# Designing a minibinder against NusB

The target is the transcription antitermination protein NusB, from the Bacteroidota/Chlorobiota group: MALTRRYLREKALQVLYAFELTKDPIEQVKQLQYEDLEKKDDRKFCDDLINYTIQNNDKYESIITETVENWDMERIALIDSLIIKLCLTEFFHFEDIPPKVSINESIDIAKDFSTRNSGKFVNGVLDAILDKLQKENLIKKRGKGLINSRKHSLS

The starting binder has 92 residues: MREEFREERRELREAYRRIKRKQRRGEPNLSDIERAKDLLKRFAPSVSDGDGPDSHSVPSARKYFLRFIRVFFDLLKEFRREEEEEEEEEER

Computed backbone of the complex, before any changes:
């Protein structure tokens, strides 16, 4: 009955892709894509992913362009940029998800839905962004979200 | 008028049916995938022009477009798998 978080991340990607192409009101785009999301928690997970990503788009594009020097957002494949932005939403707004889990999910999604080399590209960009955000203390993680902390990696 | 969207809707419907048939047969779809990307970019503004307030249902073109996005993502995943299998065979 419960859908995996991988499936929910993929759903959020599909909704954002449709939103980018149509600019329809986001709730209309969700309505058709959410037909198989019966549980409140599944809809909330997708909603939070989608809504925070739309809300923070300009901030995320600035972070991305700062990290991939000499690249415009337009040189990045649309699907890759959306995957990266979704991962940034997890960094900033999903405090109970470890950043390395978010990155691994993003790499796998890029391998499934983008180009042959997108997994390596997404990995490199997200690793660099995470390193900078952690050095600047710009993300906050709690509970399970702390598992991959470098400072607490004693095992 | 509505007439200028009829041809785009027909093209989207036909592309959807062709991709659906190939998906059922498991055939590679590279040129169909690129065509689908082009159709998605071309149709997006037309679909967003919806008819008016209080439609009892999502307009037919928008419904097909949004379902086409699902099919498109399924085809991307299948194409990646086939591409990886071909590369493994070439390395032998």

The site is mostly helical. Target Tyr17, Ala18, Leu21, Leu32 and Phe113 offer nonpolar surface, with the charged Asp24, Glu35, Asp112 and Arg116 alongside. The binder meets it mainly through helix 3. All structures and effects on binding here come from computer prediction, not measurement. Replacements are always in the binder, and each mutant is built from and compared with the best design so far.

## Helix 3 and the neighboring helices and loop

Can Phe65→His with Leu76→Phe be regarded as beneficial? No, the pair is predicted to be detrimental. Phe65 lies against target Leu21 and Thr22, and Leu76 against target Phe113. Histidine is more polar and phenylalanine bulkier than what each replaces, but the mutant has no reliably modelled position, and either could be responsible.

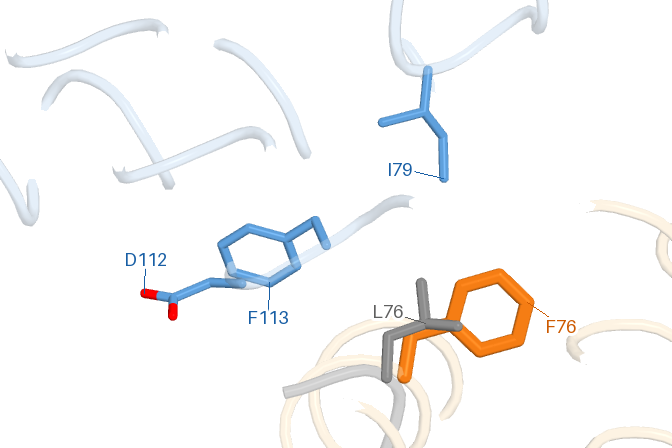
Leu76→Phe near target Ile79, Asp112 and Phe113, with the old side chain gray, the new one orange and target residues blue. Only one of the repeated predictions is pictured each time, with dashes for its possible hydrogen bonds; the text follows the consensus of the predictions, so the two can differ.

Should you expect Leu66→Gln, in helix 3, to boost binding? Yes, a boost is predicted, and it is kept. Leucine touches target Val29 and Leu32, and its backbone hydrogen-bonds to target Gln33. Glutamine gives up Val29 but keeps Leu32, and it both touches and hydrogen-bonds to Gln33. This partly polar spot seems not to need a large hydrophobic side chain.

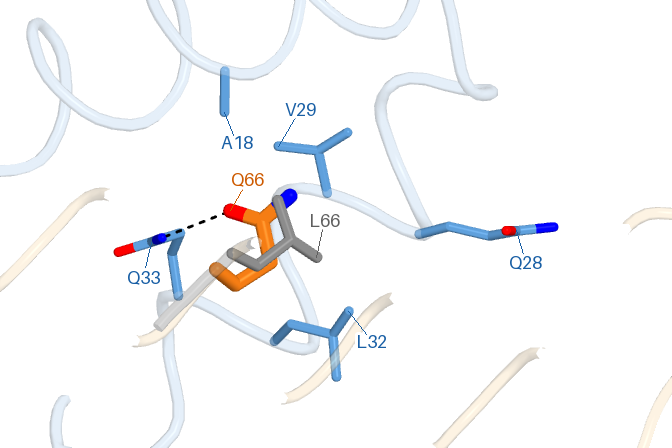
Leu66→Gln beside target Ala18, Gln28, Val29, Leu32 and Gln33.

Is Gln23→Leu in helix 1, with Asp51→Arg in the loop, better, worse or the same for binding? Better, by prediction, and both carry forward. Neither new residue holds a steady contact, but Asp51 sits near target Asp24, so replacing it plausibly relieves repulsion. Binder Arg70 also regains a salt bridge to target Glu35. The two replacements cannot be credited separately.

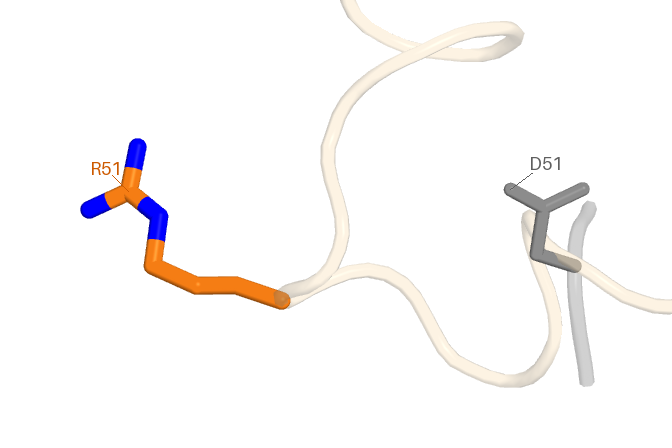
Asp51→Arg, with the old binder laid onto the new pose and no target residue near enough to draw.

Should you prioritize Lys63→Ala in helix 3? There is no particular reason to, since predicted binding hardly changes. Lysine only grazes target Leu32 and Glu35, and alanine still brushes Leu32. The charge apparently contributes little, and Lys63 stays.

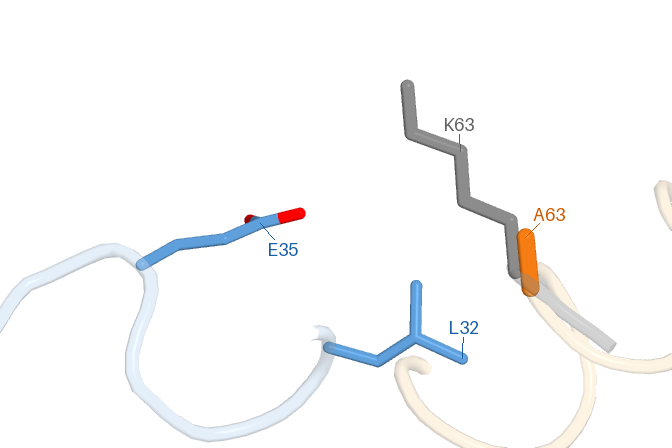
Lys63→Ala beside target Leu32 and Glu35.

Does Gln66→Ala benefit engagement of the target? Yes, the model finds it beneficial, and it joins the best design so far. Glutamine's side-chain hydrogen bond to target Gln33 disappears, while the backbone bond and the contact with target Leu32 remain. Since alanine outdoes glutamine, which outdoes leucine, a small, helix-favoring residue seems to supply all this position needs.

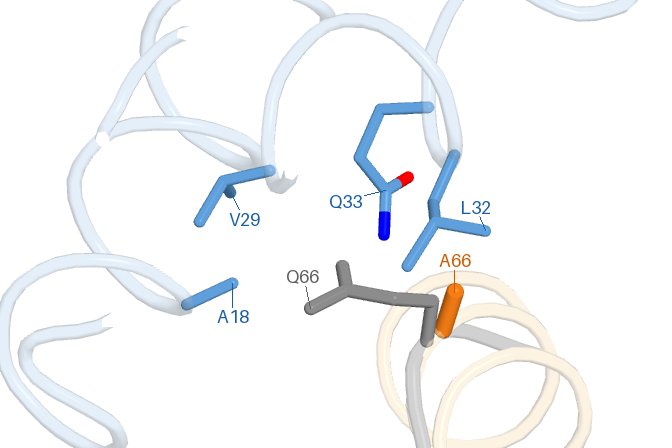
Gln66→Ala among target Ala18, Val29, Leu32 and Gln33.

Would Lys41→Gly and Ala44→Gly in helix 2, with Ser48→Ala in the loop, boost binding? No, expect about the same. Lys41 has no lasting contact to lose. Position 44 loosens against target Leu21, and position 48 loses a hydrogen bond to the backbone of target Thr22. These contacts look dispensable, but the mutant is not adopted.

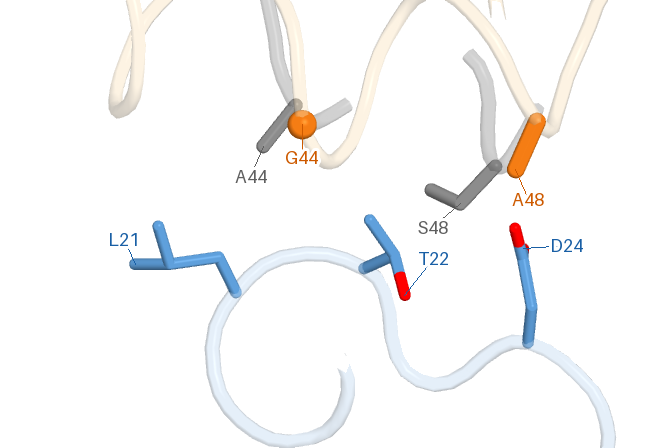
Ser48→Ala and Ala44→Gly near target Leu21, Thr22 and Asp24.

## The middle of helix 3

How does Ile69→Asn compare with the best design so far? Its predicted binding is worse. Isoleucine rests against target Tyr17 and Ala18, whereas asparagine trades those contacts for a hydrogen bond to the backbone of target Gln14. That bond probably cannot repay the lost hydrophobic contact and the cost of taking an amide out of water.

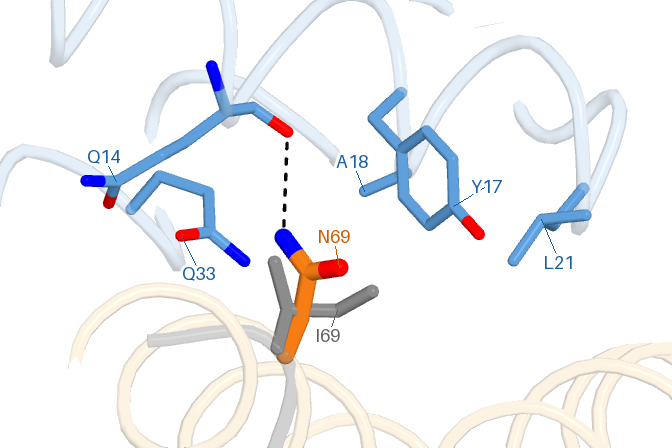
Ile69→Asn among target Gln14, Tyr17, Ala18, Leu21 and Gln33.

Does Ile69→Asn combined with Leu76→Gln deserve priority? No, modelled binding falls. Asn69 makes the same trade as before. Gln76 still touches target Phe113 and adds a hydrogen bond to its backbone, while binder Lys77 shifts its salt bridge from target Asp112 to Glu10. Because Asn69 is detrimental alone, this mutant says little about position 76.

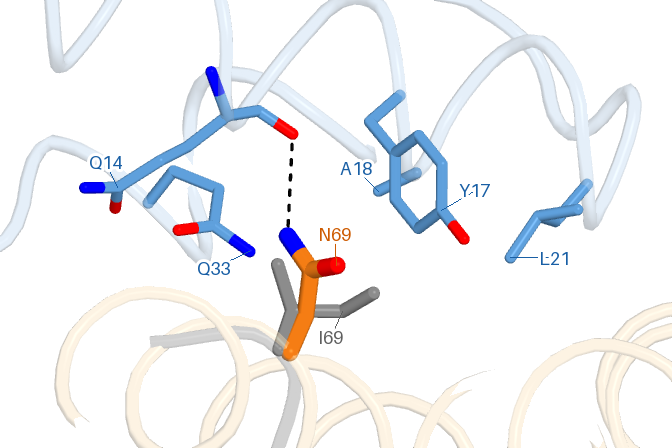
Ile69→Asn in the double mutant, with target Gln14, Tyr17, Ala18, Leu21 and Gln33.

Can Arg62→Ser, Phe72→Leu and Phe73→Lys together be considered beneficial? No, they are predicted to be severely detrimental, and the model cannot place the binder with confidence. Arg62 normally forms a salt bridge with target Asp24, and Phe72 leans on target Tyr17. Phe73 nestles among target Leu13, Gln14, Tyr17, Ile79 and Phe113. A charge in that largely nonpolar hollow is a natural suspect, though no mutant tests it alone.

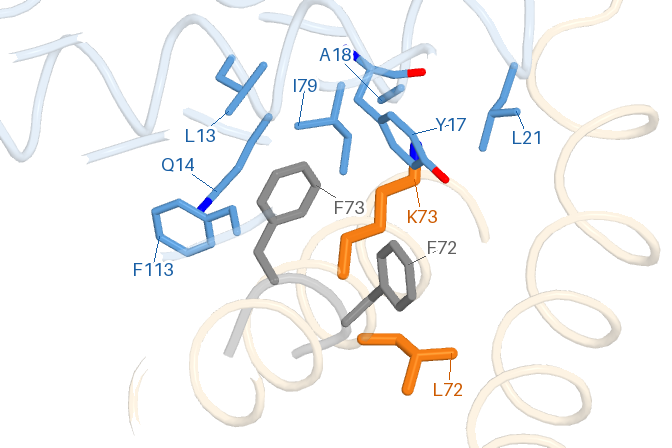
Phe73→Lys and Phe72→Leu, laid onto the earlier design's pose, with target Leu13, Gln14, Tyr17, Ala18, Leu21, Ile79 and Phe113.

## Around target Asp112 and Phe113

Should you expect a boost from Ala44→Gly in helix 2, with Pro59→Gln and Glu84→Arg in helix 3? Yes, a boost is likely according to the model, and all three are kept. Glu84 merely skims target Lys111, whereas arginine hydrogen-bonds to that residue's backbone and forms a salt bridge with target Asp112. Binder Arg80 and Lys77, respectively, give up those same interactions, so this is partly a handover.

Binder Glu83 also gains a salt bridge to target Arg116. Gly44 only brushes target Leu21 and Thr22, and position 59 has no steady contact before or after. The charge reversal is an appealing explanation, but it is not isolated.

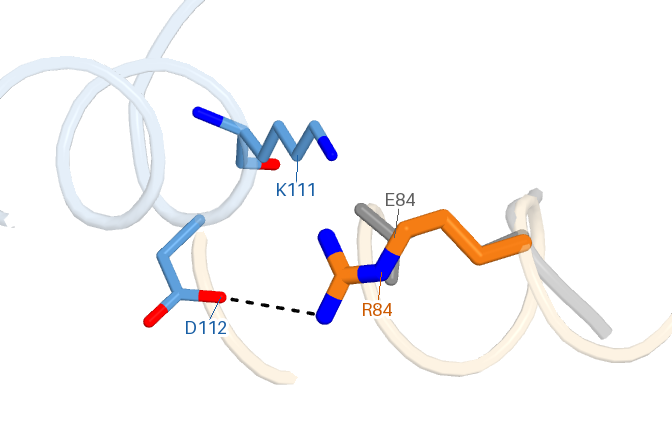
Glu84→Arg beside target Lys111 and Asp112.

Is Lys63→Ala with Leu76→Gln better, worse or the same? Far worse, the prediction says. Position 63 loses its faint contact with target Leu32. Gln76 stays against target Phe113 and hydrogen-bonds to the backbone of target Ser114. The earlier indifference to Lys63→Ala points suspicion at position 76.

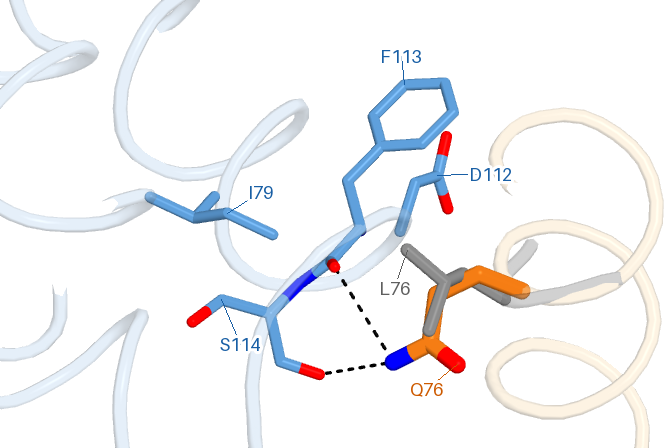
Leu76→Gln in the double mutant, near target Ile79, Asp112, Phe113 and Ser114.

Should you prioritize Leu76→Gln by itself? No, predicted binding falls sharply, so this replacement is enough to do the damage. Glutamine keeps touching target Phe113 and hydrogen-bonds to its backbone, yet an amide is presumably a poor substitute for leucine against an aromatic ring. As at position 69, a new hydrogen bond need not mean a better interface.

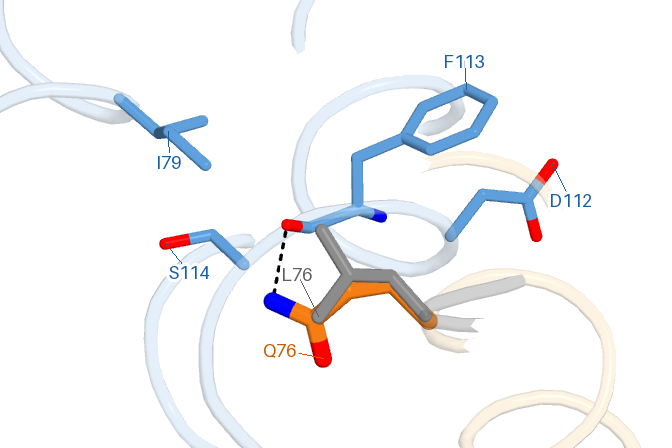
Leu76→Gln alone, near target Ile79, Asp112, Phe113 and Ser114.

## The loop and helices 1 and 2

Are Val47→Leu and Gly50→Asn, both in the loop, beneficial? No, they are computed to be essentially inconsequential and are not retained. Neither original residue steadily meets the target. Leu47 only just reaches target Asp24 and Asn50 finds no partner, so there seems little to gain or lose.

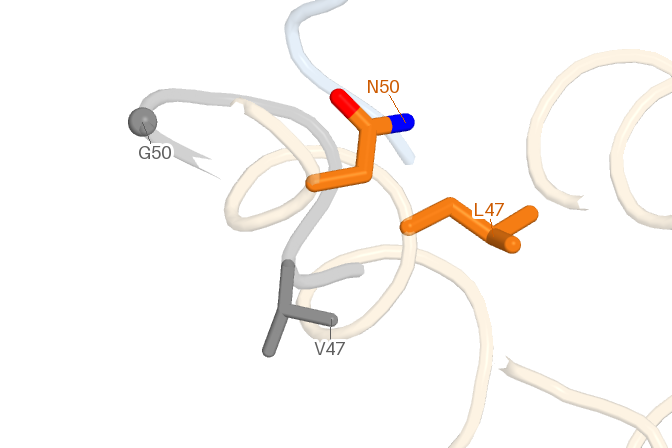
Val47→Leu and Gly50→Asn, with the old binder laid onto the new pose and no target residue within drawing range.

Might Glu14→Ala in helix 1, with Lys41→Gly in helix 2, boost binding? No, expect a steep decline. Neither position has a steady target contact before or after, so direct contacts do not explain it. Elsewhere, binder Leu40 leaves target Leu21, and binder Arg70 loses a hydrogen bond to target Gln33. The binder's own fold may be disturbed, although Lys41→Gly was tolerated in an earlier combination.

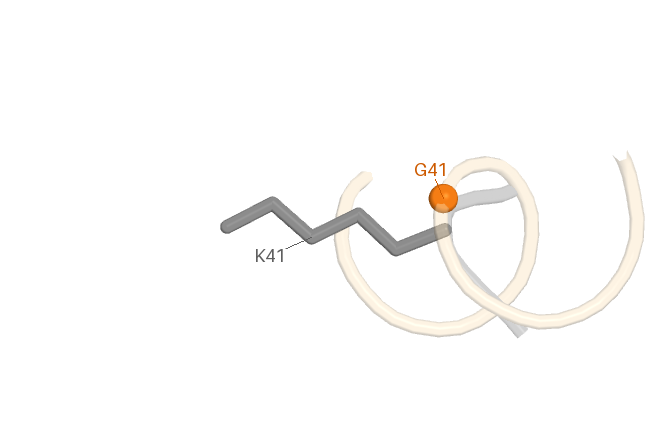
Lys41→Gly, with no target residue close enough to show.

Where does Leu12→Phe with Arg18→Leu, both in helix 1, stand against the best design so far? It is predicted to bind worse. Both positions stay clear of the target, yet binder Leu40 slips off target Leu21 and binder Glu83 loses its salt bridge to target Arg116. Any effect is probably indirect, and the cause is unclear.

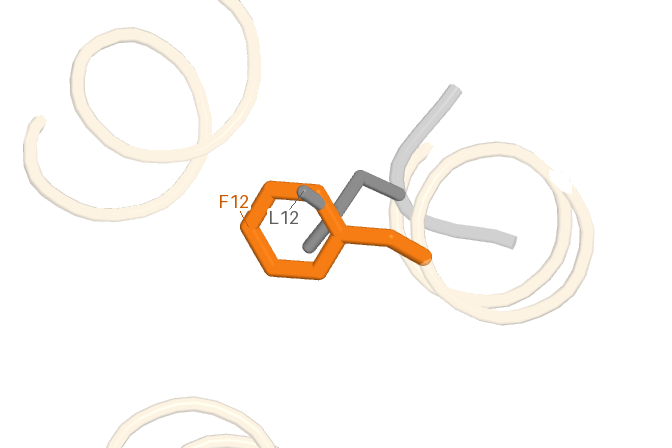
Leu12→Phe, with no target residue nearby to draw.

## What NusB asks of a binder

The best design overall carries Gln23→Leu, Ala44→Gly, Asp51→Arg, Pro59→Gln, Leu66→Ala and Glu84→Arg. It has a confidently modelled interface and is predicted to bind far better than the start: MREEFREERRELREAYRRIKRKLRRGEPNLSDIERAKDLLKRFGPSVSDGRGPDSHSVQSARKYFARFIRVFFDLLKEFRREEREEEEEEER

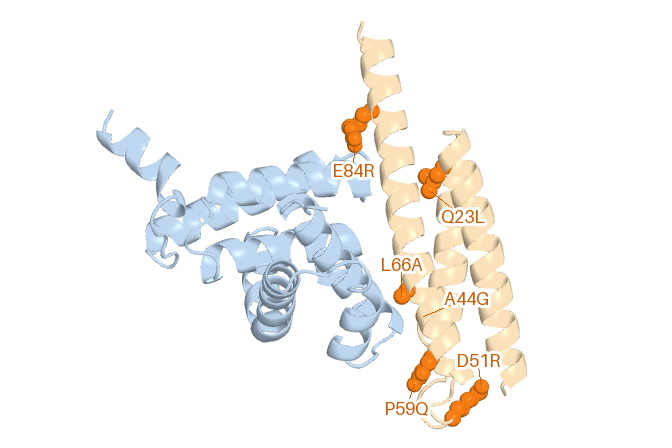
The final complex, with the target pale blue, the binder pale orange and side chains that differ from the start as orange spheres.

The predictions favor a hydrophobic stripe along helix 3. Single replacements support Ile69 against target Tyr17 and Ala18, and Leu76 against target Phe113. Binder Phe65, Phe72 and Phe73 complete the stripe, though they are tested only in combinations. At position 66, beside target Leu32 and Gln33, small alanine does best of the residues tried.

Around the stripe, the favored model pairs opposite charges. Binder Arg62 meets target Asp24, Arg70 meets Glu35, Lys77 meets Glu10 and Arg84 meets Asp112, while binder Glu83 and Glu87 meet target Arg116. None of these pairs is tested individually.

The predictions argue against trading the hydrophobic contacts at 69 and 76 for hydrogen bonds and, more tentatively, against acidic residues near target Asp24 or Asp112. They also counsel care in helices 1 and 2, where replacing residues that do not touch the target can still weaken modelled binding.